# A nanobody against an ABM domain-containing protein

The target is an ABM domain-containing protein from Erwiniaceae.

Target sequence: MLMVVVKMKVSSADYARFKPLLVDNAAASLMEEGCFCFDIGELQEASPGSHAFLLYEVYQDREAFERHLTSAHFLSFDRQTAAMLQHKAIAFYQQIGK

Starting nanobody, numbered sequentially: QVQLQESGGGLVQPGGSLRLSCAASGDISGFYIMGWYRQAPGHQRELVAVKASDFTETYTESVKGRFTISRDNARKMVYLQMNSLKPEDTAVYYCNAFRFTRNGDEYIFDDYWGQGTQVTVSS

Folding the sequences together gives this model.
Amino acid sequence: MLMVVVKMKVSSADYARFKPLLVDNAAASLMEEGCFCFDIGELQEASPGSHAFLLYEVYQDREAFERHLTSAHFLSFDRQTAAMLQHKAIAFYQQIGK
Amino acid sequence: QVQLQESGGGLVQPGGSLRLSCAASGDISGFYIMGWYRQAPGHQRELVAVKASDFTETYTESVKGRFTISRDNARKMVYLQMNSLKPEDTAVYYCNAFRFTRNGDEYIFDDYWGQGTQVTVSS
């Protein structure tokens, strides 16, 4: 399985708009064939004026992840949130255990 | 640095066909997704089609069955075959690529856009 870790950071000004969009994208992503996990977390005790998020995603393979990246819900989320992001980084892991 | 150049736009009658091409140059190694967006006068830019691999693609509902996106990875090209064109398809069509750029053990997400090519569907 392919494990994907995403880190995102937004300002407090964007937080109220960003959070529901992230939650909705996570729910829609779990309906995708080959998406097995889409956990979202918010960093506790973050620096003032900024909010950080961690996404932990698990896909059957690269092709399942590509279907996610071309899905209507992901593309809508990405376009609506792009200007809100202070930081976005992604890392890929091969699953080697549970 | 990635540069995108569209071609193949023009004037066509309703029911006609056009094929758009987009050439990518510069550093486009690694994983990337290419696609087409369009913008009509007085409207926001909207998705037309995106393609991540030979088997992974998505179309906006209004073009399904009429438009086909394809990629030639060896030539760094993406194409949009537009059939059964309607006046509502009149727009500037933009090529888009977004790519994961390596930054240590992580990747940063970068977008690139072409300058656009005009498609006009009119009698």
């Amino acid at each position: 399985m392919l494990m994907v870790v995403v880190k995102m950071k937004v300002s407090s000004a964007d937080y109220a708009r960003f959070k529901p969009l992230l939650v909705d994208n996570a729910a829609a992503s779990l309906m995708e064939e080959g998406c097995f996990c889409f956990d979202i977390g918010e960093l506790q005790e973050a620096s003032p004026g900024s909010h950080a998020f961690l996404l932990y995603e698990v896909y059957q393979d690269r092709e399942a992840f590509e279907r996610h990246l071309t899905s209507a819900h992901f593309l809508s989320f990405d376009r609506q949130t792009a200007a809100m992001l202070q930081h976005k980084a992604i890392a890929f892991y091969q699953q080697i255990g549970k | 640095q990635v540069q995108l150049q569209e071609s193949g736009g023009g004037l066509v009658q309703p029911g006609g066909s056009l094929r758009l091409s987009c050439a990518a140059s510069g550093d486009i190694s690694g994983f990337y997704i290419m696609g087409w967006y369009r913008q009509a006068p007085g409207h926001q830019r909207e998705l037309v089609a995106v393609k991540a691999s030979d088997f992974t693609e998505t179309y906006t509902e209004s073009v399904k069955g009429r438009f086909t996106i394809s990629r030639d990875n060896a030539r760094k090209m993406v194409y949009l075959q537009m059939n059964s064109l309607k006046p509502e398809d009149t727009a500037v069509y933009y090529c888009n690529a977004f790519r994961f750029t390596r930054n240590g053990d992580e990747y940063i997400f970068d977008d690139y856009w072409g300058q656009g090519t005009q498609v006009t569907v009119s009698s």

All structures and changes in binding described here were predicted by computation, and none was measured.

## CDR1 and CDR3

The first trial changed the nanobody's Phe31 to Leu and Asp111 to Ser, and the variant was predicted to bind better. Leu31 gave up the ring's packing on target Glu66 and Leu69. Ser111, however, removed a negative charge near target Asp78, and relief of that repulsion may have outweighed the lost packing. This became the working design.

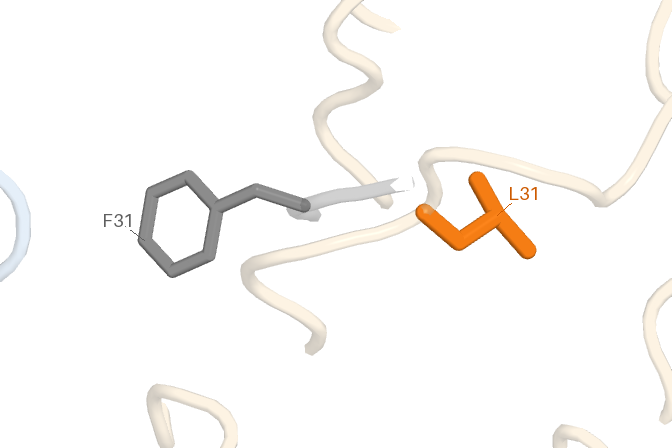
Phe31 to Leu, with the old binder overlaid on the new pose, old side chain gray and new orange; target residues, blue in close-ups, are too distant to appear. In every panel, a dashed line is a polar contact in that particular model; a bond that most other predictions lack is treated as absent in the text.

Trial 2 combined Phe98 to Ile, Tyr107 to Leu and Phe109 to Met, for a predicted loss. Leu107 kept the backbone hydrogen bond to target Ile90. Ile98 lost the packing on target Leu75 and Asp78, while Met109 left target Leu69, Phe74 and Ile90 for Lys88. Poorer coverage of this largely hydrophobic surface was a plausible cause, and the mutations were dropped.

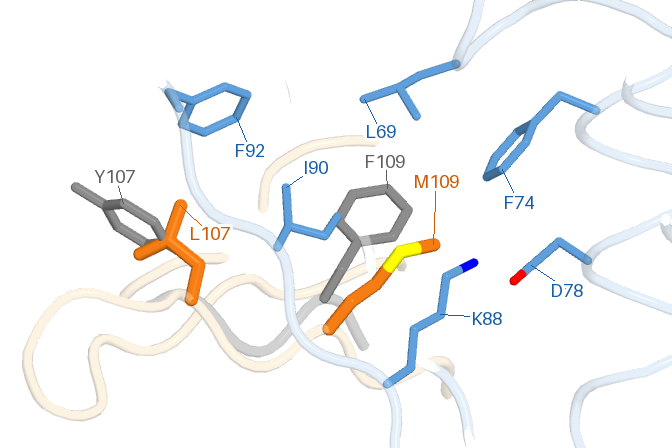
Phe109 to Met and Tyr107 to Leu, with target Leu69, Phe74, Lys88, Ile90 and Phe92.

## CDR2 and its neighbouring loops

With Thr56 to Ala, Thr58 to Asn and Tyr107 to Leu, trial 3 came out ahead in the prediction. Ala56 gained a backbone hydrogen bond to target Glu66, and Asn58 packed on target Thr70 while retaining the bond to its backbone. Nearby, binder Asp54 formed a salt bridge with target Arg62, suggesting that CDR2 had settled closer to the helix. Leu107 preserved the tyrosine's contacts. All three mutations entered the working design.

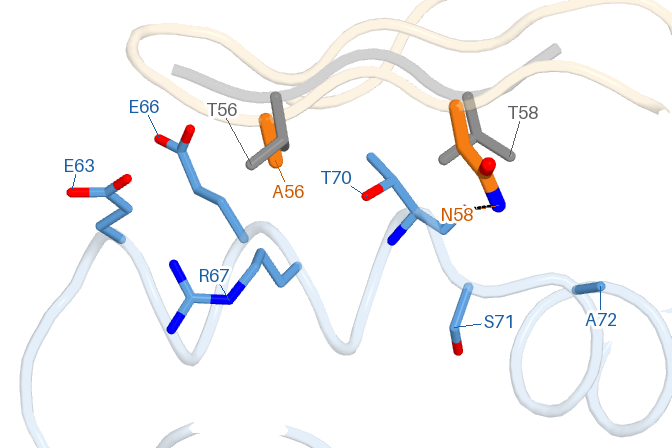
Thr56 to Ala and Thr58 to Asn, with target Glu66, Arg67 and Thr70.

Trial 4, Ile33 to Trp, Asn58 to Ile and Phe98 to Lys, was predicted to bind far worse and was discarded. No reliable complex emerged, so its contacts could not be read. Added bulk at target Leu69, a lost hydrogen bond to Thr70 or a charge beside Leu75 could each have contributed.

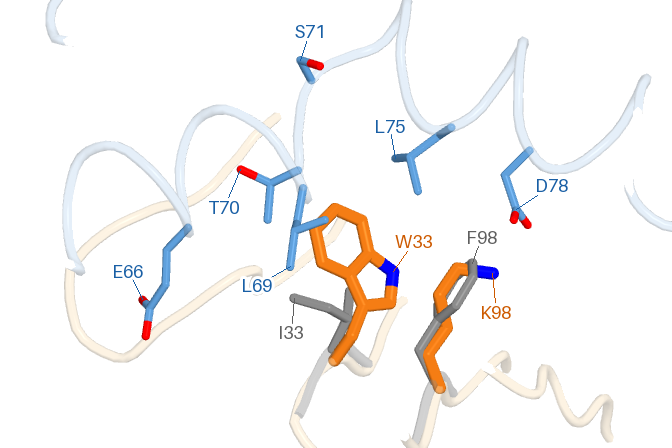
Ile33 to Trp and Phe98 to Lys, overlaid on the earlier pose, with target Leu69, Leu75 and Asp78.

Ser53 to Ala and Phe109 to Met left predicted affinity about level in trial 5. Binder residue 53 only grazed target Glu66 in either form. Met109 held target Phe74 but released Leu69 and Ile90, and binder Phe100 moved onto Ile90, perhaps compensating. The working design was unchanged.

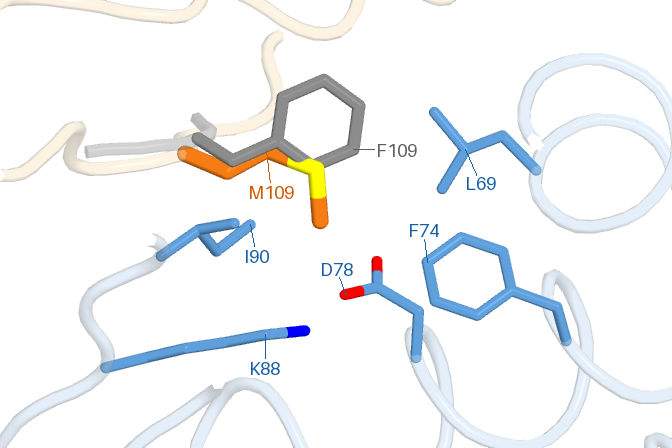
Phe109 to Met, with target Leu69, Phe74 and Ile90.

In trial 6, Ala52 to Asn and Phe100 to Trp brought a large predicted loss and were rejected. The original residues had rested on target Glu66 and Phe92, respectively. Both replacements were larger and may have crowded the interface, but the modelled complex was too uncertain to show this.

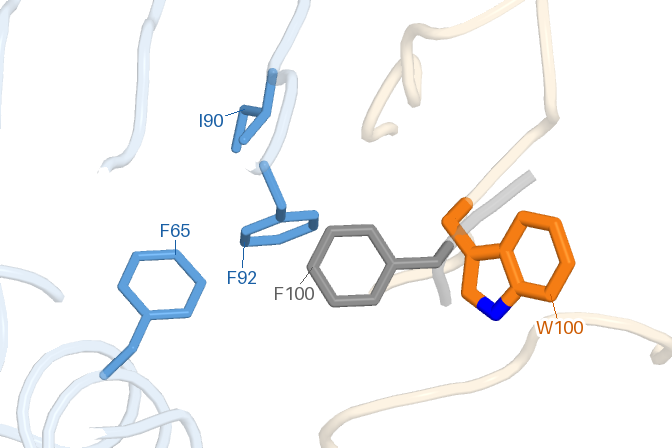
Phe100 to Trp, with target Phe65, Ile90 and Phe92.

Predicted affinity was also much lower in trial 7, with Val50 to Leu and Asp54 to Gly, and neither was kept. Leu50 still touched target Thr70 and Leu75. Gly54 retained a backbone bond to target Glu66 but could not form the salt bridge to Arg62. Binder Phe55 also lost hold of Glu66, as though the flexible glycine had loosened the loop.

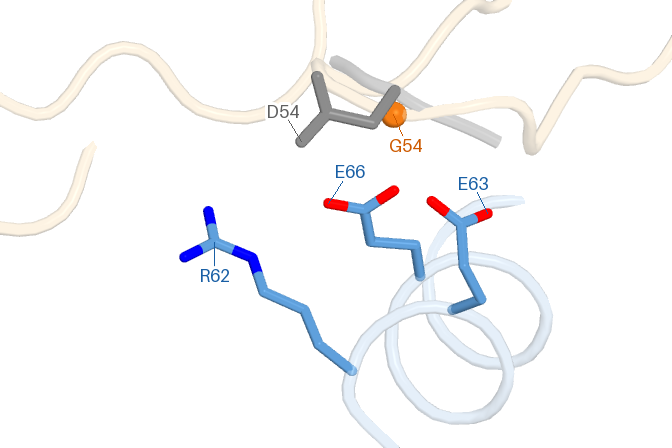
Asp54 to Gly, with target Arg62, Glu63 and Glu66.

Trial 8 paired Asn58 to Ser with Glu106 to Ile and finished far behind in the prediction. Ile106 packed on target Ala89 as glutamate had. The shorter Ser58 lost the hydrogen bond to target Thr70, and binder Asp54 lost its bonds to Arg62 and Glu66. These changes pointed tentatively to CDR2, and the pair was set aside.

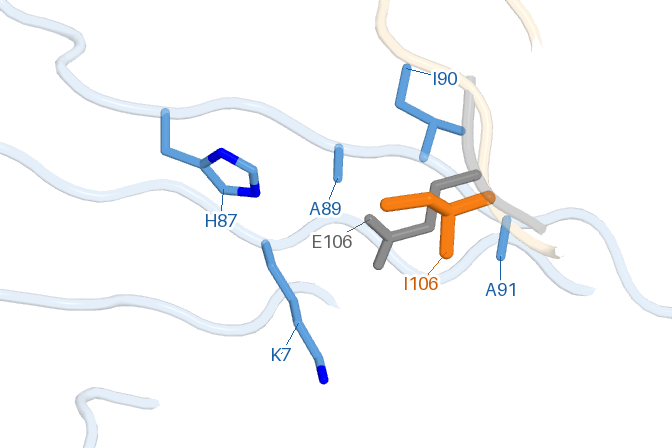
Glu106 to Ile, with target Lys7, Ala89 and Ile90.

## The aromatic side chains

Tyr32 to Phe and Phe55 to Leu, in trial 9, were predicted to bind much worse and were not retained. Lacking a hydroxyl, Phe32 still packed on target Glu66 but could not hydrogen-bond to it. Leu55 touched only target Glu63, where the ring had also covered Arg62 and Glu66. The binder's Asp54 salt bridge disappeared too.

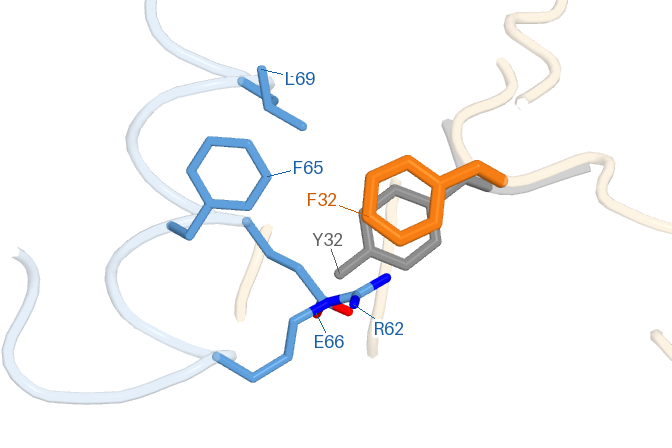
Tyr32 to Phe, with target Arg62, Glu66 and Leu69.

Trial 10 changed Tyr32 to Leu and Asn58 to Tyr, again a large predicted loss. Leu32 reached target Leu69 but not Glu66, and the bulky Tyr58 abandoned target Thr70 for Ala72 and Leu75. The new packing apparently could not replace the missing hydrogen bonds and the Asp54 salt bridge, which broke again. The working design stood.

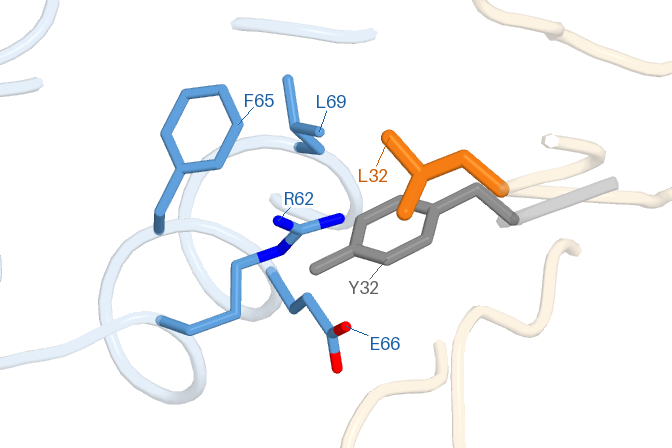
Tyr32 to Leu, with target Glu66 and Leu69.

For trial 11, with Phe55 to Tyr, Phe98 to Leu and Phe100 to Leu, predicted affinity was lower. Tyr55 and Leu100 kept their predecessors' partners, but Leu98 no longer packed on target Leu75 or Asp78, suggesting that an aliphatic chain filled this site poorly. Binder Tyr32 and Asp54 also lost hydrogen bonds to target Glu66. The variant was dropped.

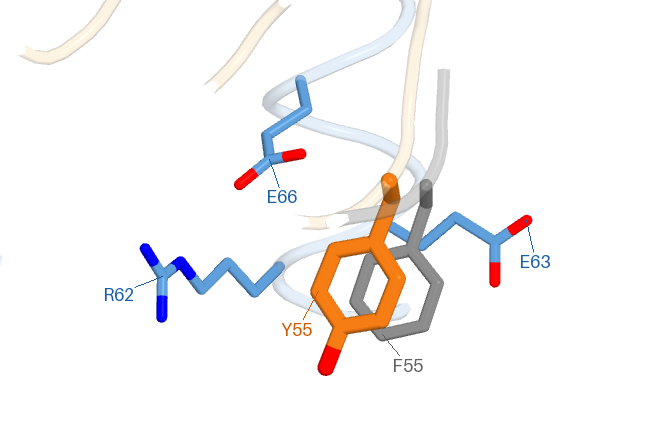
Phe55 to Tyr, with target Arg62, Glu63 and Glu66.

## The rim of the interface

Trial 12, Asp105 to Asn and Ile108 to Glu, made no appreciable difference to the prediction and was not adopted. These positions only brushed target Ala91 and Lys88, respectively, before and after. Glu108 formed no salt bridge with the lysine despite its opposite charge.

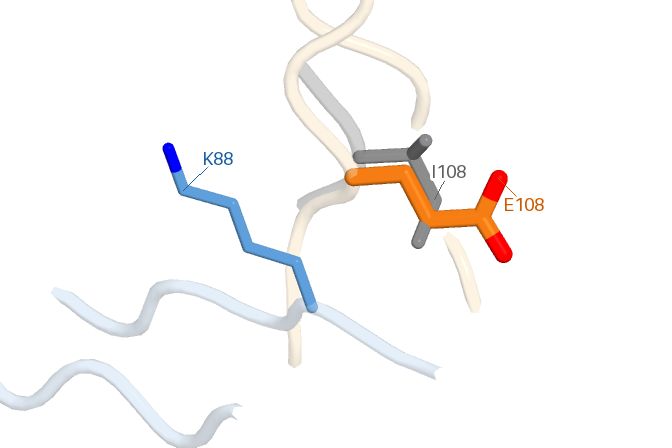
Ile108 to Glu, with target Lys88.

Ser53 to Asp and Leu107 to Val were predicted to bind about as well as the working design in trial 13, and did not replace it. Asp53 stayed at the fringe of target Glu66. Val107 maintained the backbone bond to target Ile90 and the packing on Phe92. A main-chain bond needs no particular side chain, which may explain the tolerance here.

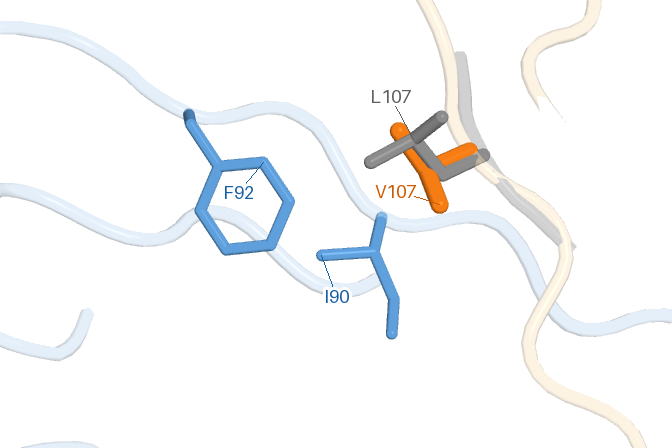
Leu107 to Val, with target Ile90 and Phe92.

Trial 14 joined Ser53 to Ala with Glu57 to Lys and gave a predicted gain. The contacts did not explain it, since the positions remained marginal to target Glu66 and Thr70. Reversing the charge may have suited the target's acidic helix residues, although Lys57 was never tested alone. Both mutations joined the working design.

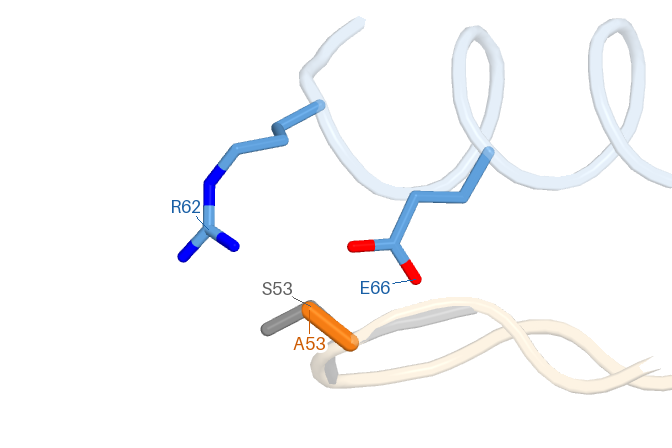
Ser53 to Ala, with target Arg62 and Glu66.

## The loops against the target helices

Trial 15, Asp54 to Gly with Phe109 to Met, came out behind in the prediction and was discarded. Met109 kept target Phe74 and Ile90 but lost Leu69. As before, Gly54 removed the salt bridge to target Arg62, and this time both binder Phe55 and Ala56 lost backbone bonds to Glu66. The recurrence suggested that aspartate helped organize the loop.

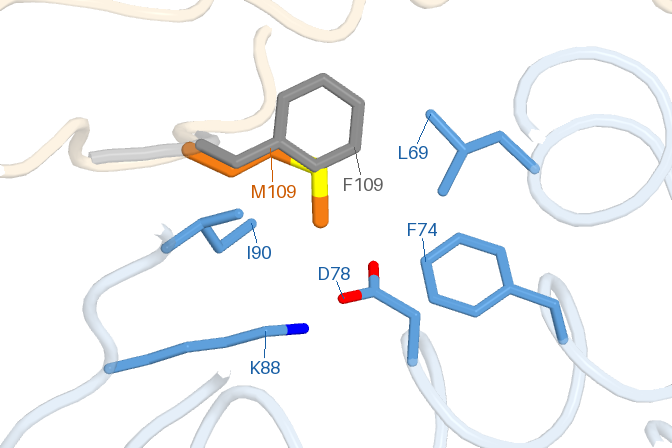
Phe109 to Met, with target Leu69, Phe74 and Ile90.

In trial 16, Phe55 to Pro and Phe98 to Ile were predicted to bind far worse and were rejected. Pro55, which has no backbone NH to donate to target Glu66, made no lasting contact. Ile98 touched target Leu69 instead of Leu75 and Asp78. The whole nanobody shifted, and its Leu47 and Val50 came off target Leu75.

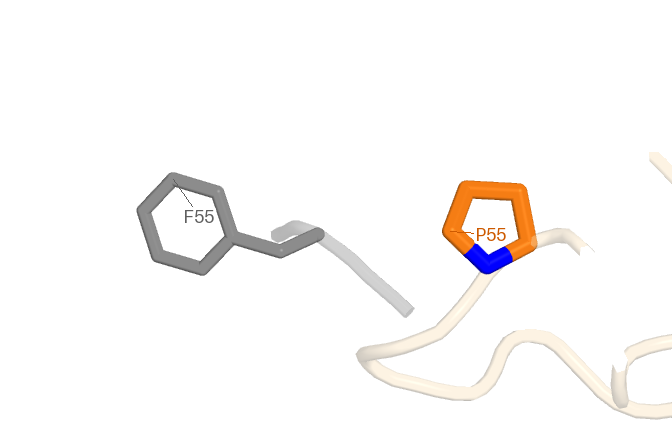
Phe55 to Pro, with the old binder overlaid on the new pose and no target residue near enough to draw.

## The complete interface

The best design was that of trial 14, carrying Leu31, Ala53, Ala56, Lys57, Asn58, Leu107 and Ser111. It was predicted to bind far better than the starting nanobody, with a confidently modelled interface.

Final sequence: QVQLQESGGGLVQPGGSLRLSCAASGDISGLYIMGWYRQAPGHQRELVAVKAADFAKNYTESVKGRFTISRDNARKMVYLQMNSLKPEDTAVYYCNAFRFTRNGDELIFDSYWGQGTQVTVSS

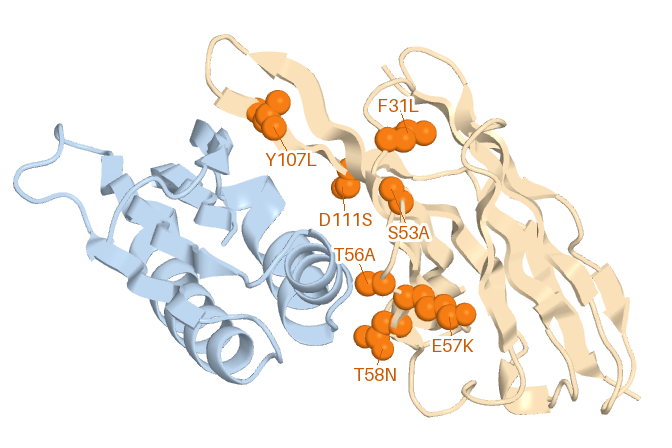
The final complex, with the target pale blue, the binder pale orange and the mutated side chains as orange spheres.

The predictions favored a polar network around target Glu66, built from the binder's Tyr32 hydroxyl and the backbone of residues 54 to 56. They also favored Asp54 opposite target Arg62, an aromatic ring at binder position 55, small residues at 52 and 56, and Asn58 bonding to the backbone of target Thr70.

On the hydrophobic surface, the preferred binder had Phe98 against target Leu75 and Asp78, Phe109 across Leu69, Phe74 and Ile90, and Phe100 on Phe92. Binder position 107 paired with the backbone of target Ile90 and accepted tyrosine, leucine or valine.

Because mutations came in groups, these individual preferences remain inferences. The predictions argued against replacing the binder's Tyr32, Asn58 or Phe98, putting glycine at 54 or proline at 55, and enlarging closely packed residues such as Ile33, Val50 and Ala52. They also leaned against negative charge near target Asp78.